Researcher: How does a nanobody grip a surface that mixes greasy side chains, acidic groups and exposed backbone? That is the problem posed by this site on an RNA-binding S4 domain-containing protein from Negativicutes.

The target sequence is: MEDIAISTPSINLDQLLKWAGIIDTGGQIIPMLEDSMIKLNGNVVSERRKKIYPGDVIEIDGVGKYKVIPE

The starting nanobody is: EVQLVESGGGLVQAGGSLRLSCVASGITLGDFLQAWYRQPPGNERDWVATIYGDIILYADSVKGRFTVSRDNAKNTLYLQMNSLEPEDTATYYCWDRRNNIWGQGTLVTVSS

Modeller: Every structure and binding outcome here is a computed prediction, not a measurement. Numbering runs sequentially along each chain, with no antibody scheme. Initially, the binder's CDR2 lies against the target helix bearing P31, M32 and D35, while framework residues hydrogen-bond to the backbone of target G62 and V63. Each trial mutates the baseline, the best design so far.

Researcher: Does Y52->K, in CDR2, strengthen, weaken or preserve binding?

Modeller: Preserves it, by this estimate. Tyrosine rests against target P31, D35 and M37, whereas lysine touches only D35, forming a salt bridge. Charge pairing may offset the lost packing. The baseline stays.

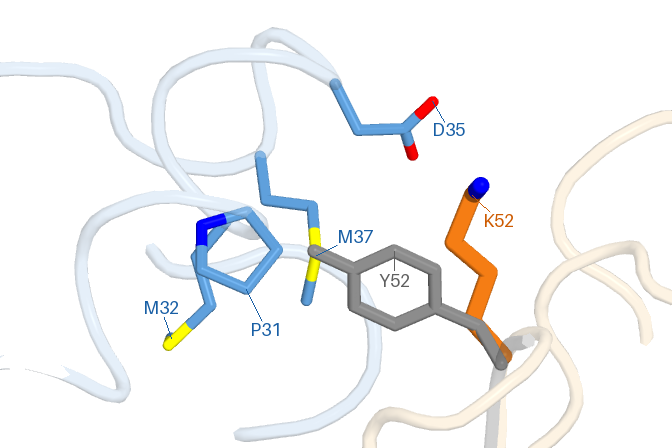
Y52->K beside target P31, M32, D35 and M37, with the old side chain gray, the new one orange and target residues blue. Throughout, dashed lines are the polar contacts of just the one model drawn; the text follows the consensus of the predictions, so the two can differ.

Researcher: Does binding get worse or better with D54->E?

Modeller: Most likely neither. Neither acid makes lasting target contact from this CDR2 position, so the extra length seems irrelevant. Aspartate stays.

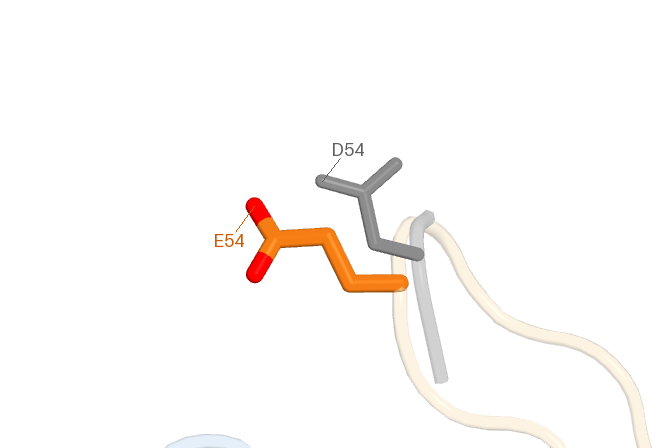
D54->E, with no target residue close enough to draw.

Researcher: Would R97->N, in CDR3, bind less well than the baseline?

Modeller: Yes, far less well, as predicted. Arginine forms salt bridges with target D35 and D61 and hydrogen-bonds to the backbone of D35 and S36. Short, neutral asparagine cannot supply that charge, and the variant has no reliable placement on the target.

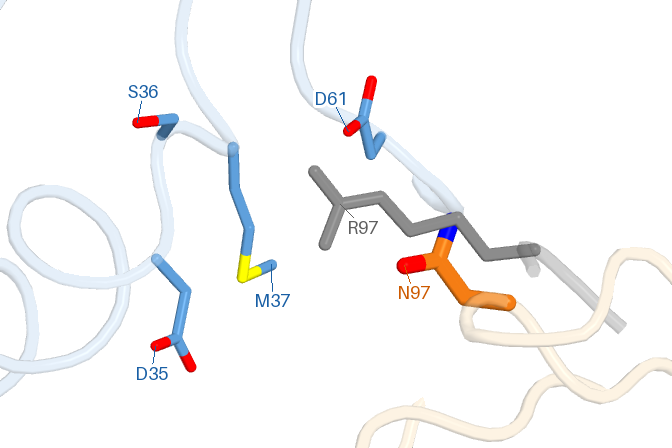
R97->N with target D35, S36, M37 and D61.

Researcher: Does R97->W undermine what the baseline does well?

Modeller: Yes, severely, in the prediction. Tryptophan is large but uncharged, and again no dependable complex emerges. Bulk apparently cannot replace a positive charge between the target's acids, so arginine stays.

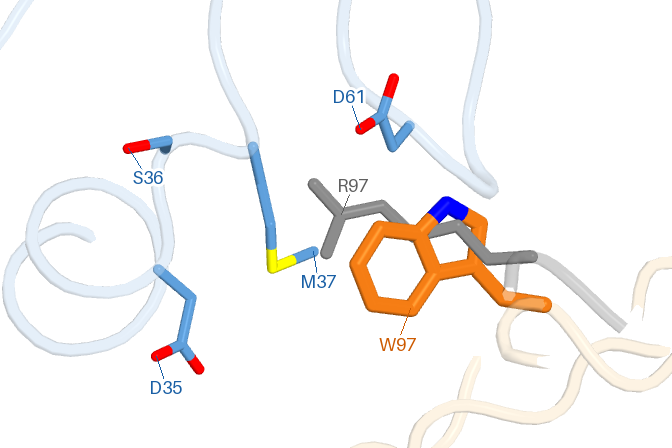
R97->W with target D35, S36, M37 and D61.

Researcher: True or false: I55->L, in CDR2, would outperform the baseline.

Modeller: True, by a wide predicted margin. Isoleucine touches target P31, while leucine lies against Q28 and M32, and binder Y52 loses its P31 contact. Branching farther from the backbone may let leucine fit the helix better. This becomes the baseline.

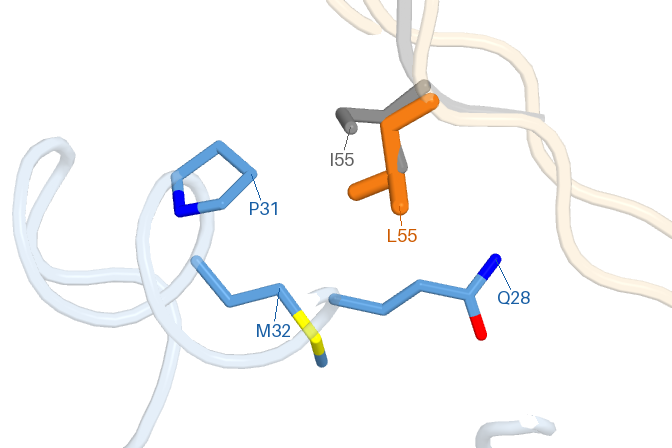
I55->L with target Q28, P31 and M32.

Researcher: On this baseline, what is your estimate for Y52->K?

Modeller: It strengthens predicted binding and is carried forward. Tyrosine here hydrogen-bonds to target D35 and touches D35 and M37. Lysine simply rests against D35, while binder L55 shifts from target M32 to M37. The same mutation tied earlier, so its value seems to depend on its neighbour: leucine may take over packing that tyrosine gives up.

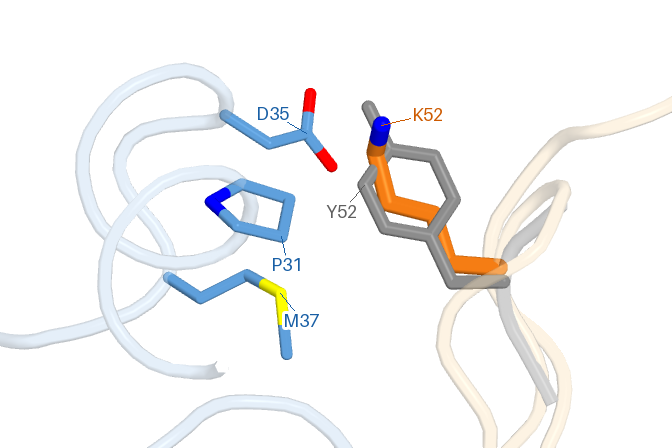
Y52->K with target P31, D35 and M37.

Researcher: Is binding worse or better with I56->L, also in CDR2?

Modeller: Most likely neither. Both side chains only graze target Q28, so their shape probably matters little here. The baseline is unchanged.

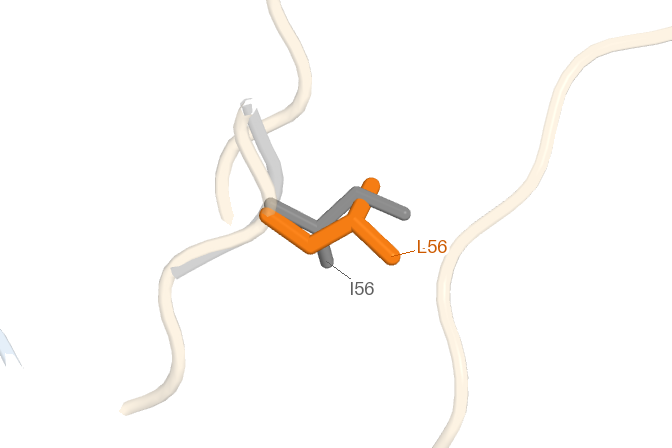
I56->L, with no target residue near enough to show.

Researcher: Would L33->I, in CDR1, bind less well?

Modeller: Yes, the prediction is much poorer, so leucine stays. Isoleucine keeps leucine's contact with target M37 and adds D35. Binder W95 gains target D61, but binder L55 loses M37. That loss may matter, though the contacts do not readily explain so large a drop.

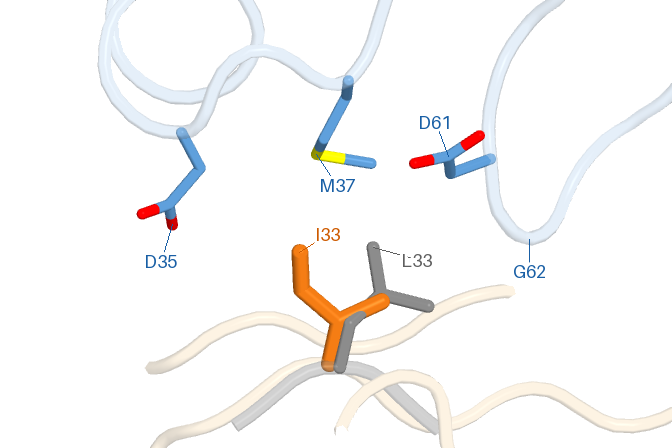
L33->I with target D35, M37, D61 and G62.

Researcher: Does A35->L, in the binder's CDR1, undermine the baseline?

Modeller: Yes, it is predicted to do so badly. Alanine sits against target G62, and with leucine no convincing arrangement is found. Glycine lets a partner approach closely, which probably leaves no room for a larger group. Alanine stays.

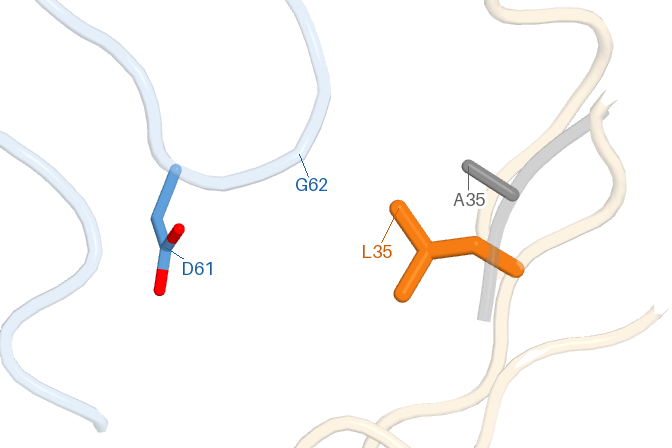
A35->L with target D61 and G62.

Researcher: True or false: L33->P + L55->I + L57->M would outperform the baseline.

Modeller: False, it is expected to fall far short, with no trustworthy binding geometry. In the baseline, these leucines cover target M37 from position 33, Q28, P31 and M37 from 55, and I23 and M32 from 57. Proline constrains the backbone, and isoleucine reverses an earlier gain, but the blame cannot be divided. All the leucines stay.

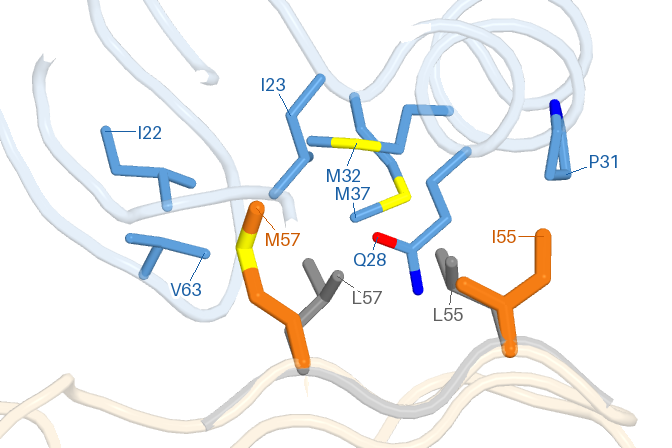
L57->M and L55->I, with the variant overlaid on the earlier design's pose, beside target I22, I23, Q28, P31, M32, M37 and V63.

Researcher: Does F32->G + I56->L + N99->A strengthen, weaken or preserve binding?

Modeller: Strengthens, by this estimate, and all are carried forward. Binder positions 32 in CDR1 and 99 in CDR3 have no persistent target contact before or after. L56 now makes a backbone hydrogen bond to target Q28. Binder K52 gains a salt bridge with target D35, while R97 loses its bond to the backbone of target S36. The loops may settle differently, but I56->L alone tied, and no single mutation can take the credit.

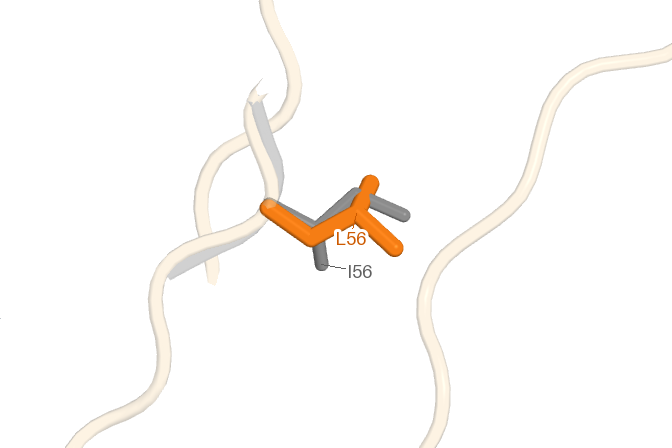
I56->L, shown with no target residue in drawing range.

Researcher: Does binding get worse or better with L55->R?

Modeller: Much worse, most likely. Leucine covers target Q28, P31 and M37, and with arginine the complex is no longer placed with confidence. A long, charged side chain probably suits this largely nonpolar patch poorly. Leucine stays.

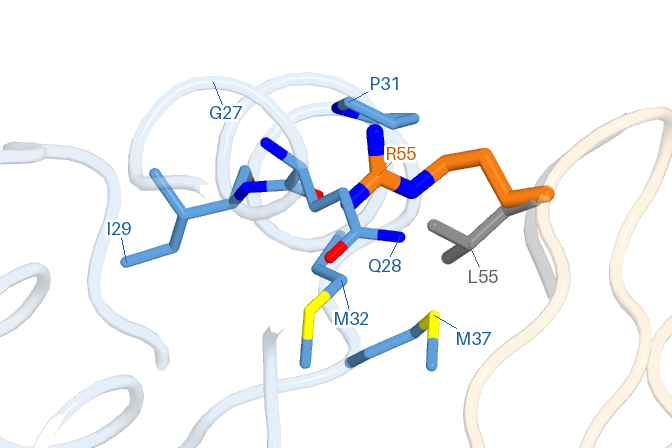
L55->R, superimposed on the earlier design's pose, with target G27, Q28, I29, P31, M32 and M37.

Researcher: Would W95->I, in CDR3, bind less well?

Modeller: Yes, less well in the prediction, so tryptophan stays. Its ring lies against target G62, whereas isoleucine keeps no regular contact. Binder R97 now touches G62 but loses its salt bridge to target D35, and binder L55 loses target P31. The broad ring may both cover the glycine and help position arginine.

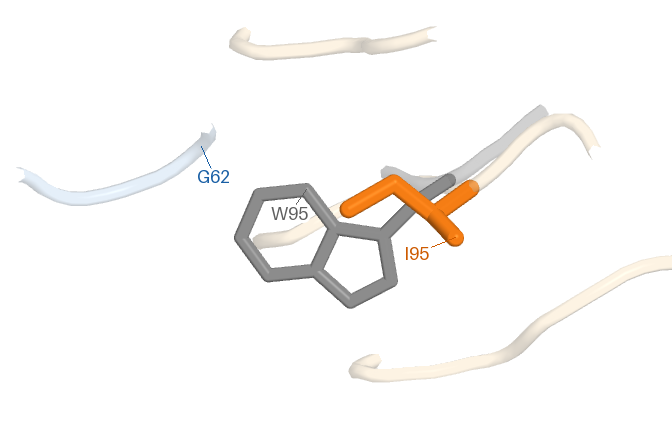
W95->I with target G62.

Researcher: Does L33->Y + T50->L + R97->F undermine the baseline?

Modeller: Yes, heavily, as modelled: no credible docked structure remains, and none is kept. The mutations replace the leucine against target M37 and D61, remove the CDR2 threonine hydroxyl that bonds to the target G62 backbone, and erase the charge facing D35 and D61. Earlier trials suggest that losing arginine could suffice, so this says little about the others.

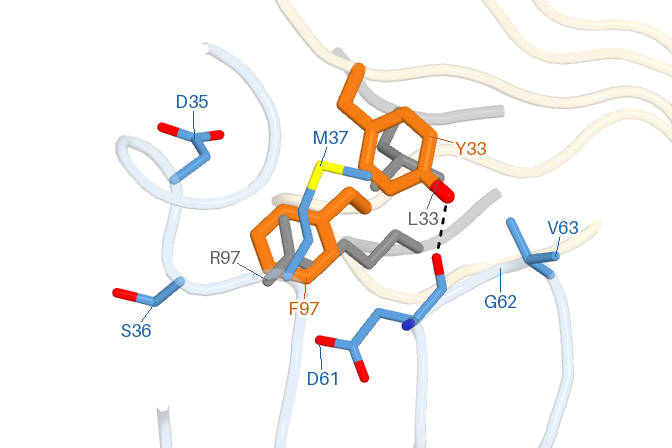
L33->Y and R97->F with target D35, S36, M37, D61, G62 and V63.

Researcher: True or false: R97->K would outperform the baseline.

Modeller: False, it is predicted to underperform. Lysine keeps the salt bridge to target D61 but not to D35. Binder Y37 also stops packing against target V63, and L55 against P31. Charge seems to preserve part of the interaction, while arginine's broader guanidinium group can span both acids. Arginine stays.

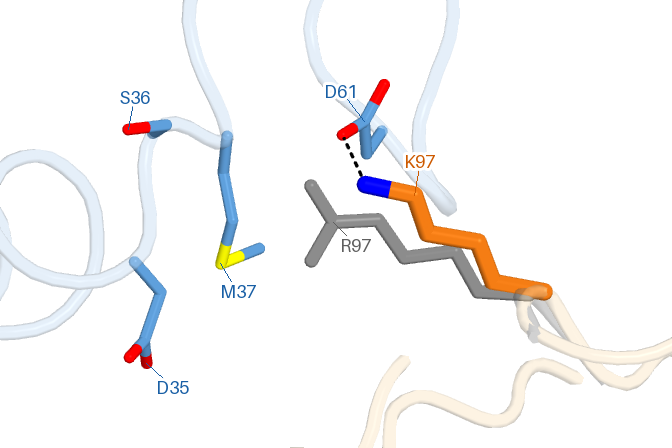
R97->K with target D35, S36, M37 and D61.

Researcher: What is your estimate for L55->V?

Modeller: It weakens predicted binding greatly. Valine retains target P31 but gives up Q28 and M37, probably because it is too short to cover the patch. Leucine stays.

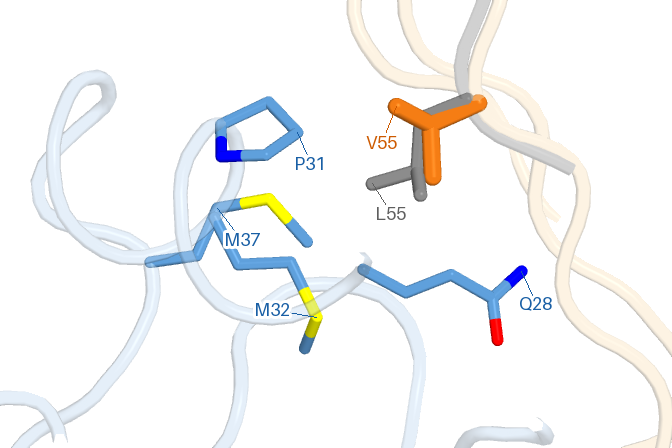
L55->V with target Q28, P31, M32 and M37.

Researcher: Which design is best overall?

Modeller: The one carrying F32->G + Y52->K + I55->L + I56->L + N99->A. It has a confidently modelled interface and is predicted to bind far better than the start.

Its sequence is: EVQLVESGGGLVQAGGSLRLSCVASGITLGDGLQAWYRQPPGNERDWVATIKGDLLLYADSVKGRFTVSRDNAKNTLYLQMNSLEPEDTATYYCWDRRANIWGQGTLVTVSS

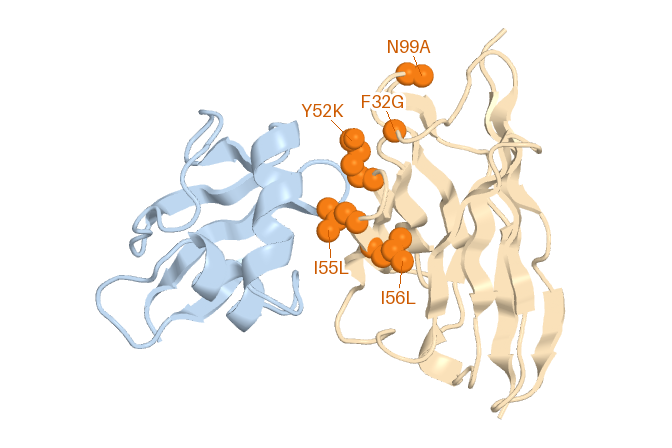
The final complex, with the target pale blue, the binder pale orange and side chains that differ from the start as orange spheres.

Researcher: What does this target want from a binder?

Modeller: The predictions favor positive charge at its acids: arginine at binder position 97 spanning target D35 and D61, and lysine at 52 beside D35 once leucine occupies 55. They favor leucine at 55 over target Q28, P31 and M37, and at 33 against M37. Around target G62, they favor a small alanine at 35 and a broad tryptophan at 95.

Binder Y37, W47 and T50 hydrogen-bond to that stretch of target backbone, L57 covers target M32, and K63 pairs with target D24, though none was varied alone.

The predictions argue against neutral residues at 97, added bulk at 35, arginine or valine at 55, and isoleucine at 33 or 95. Even swapping leucine and isoleucine can matter greatly where the side chain packs against the target.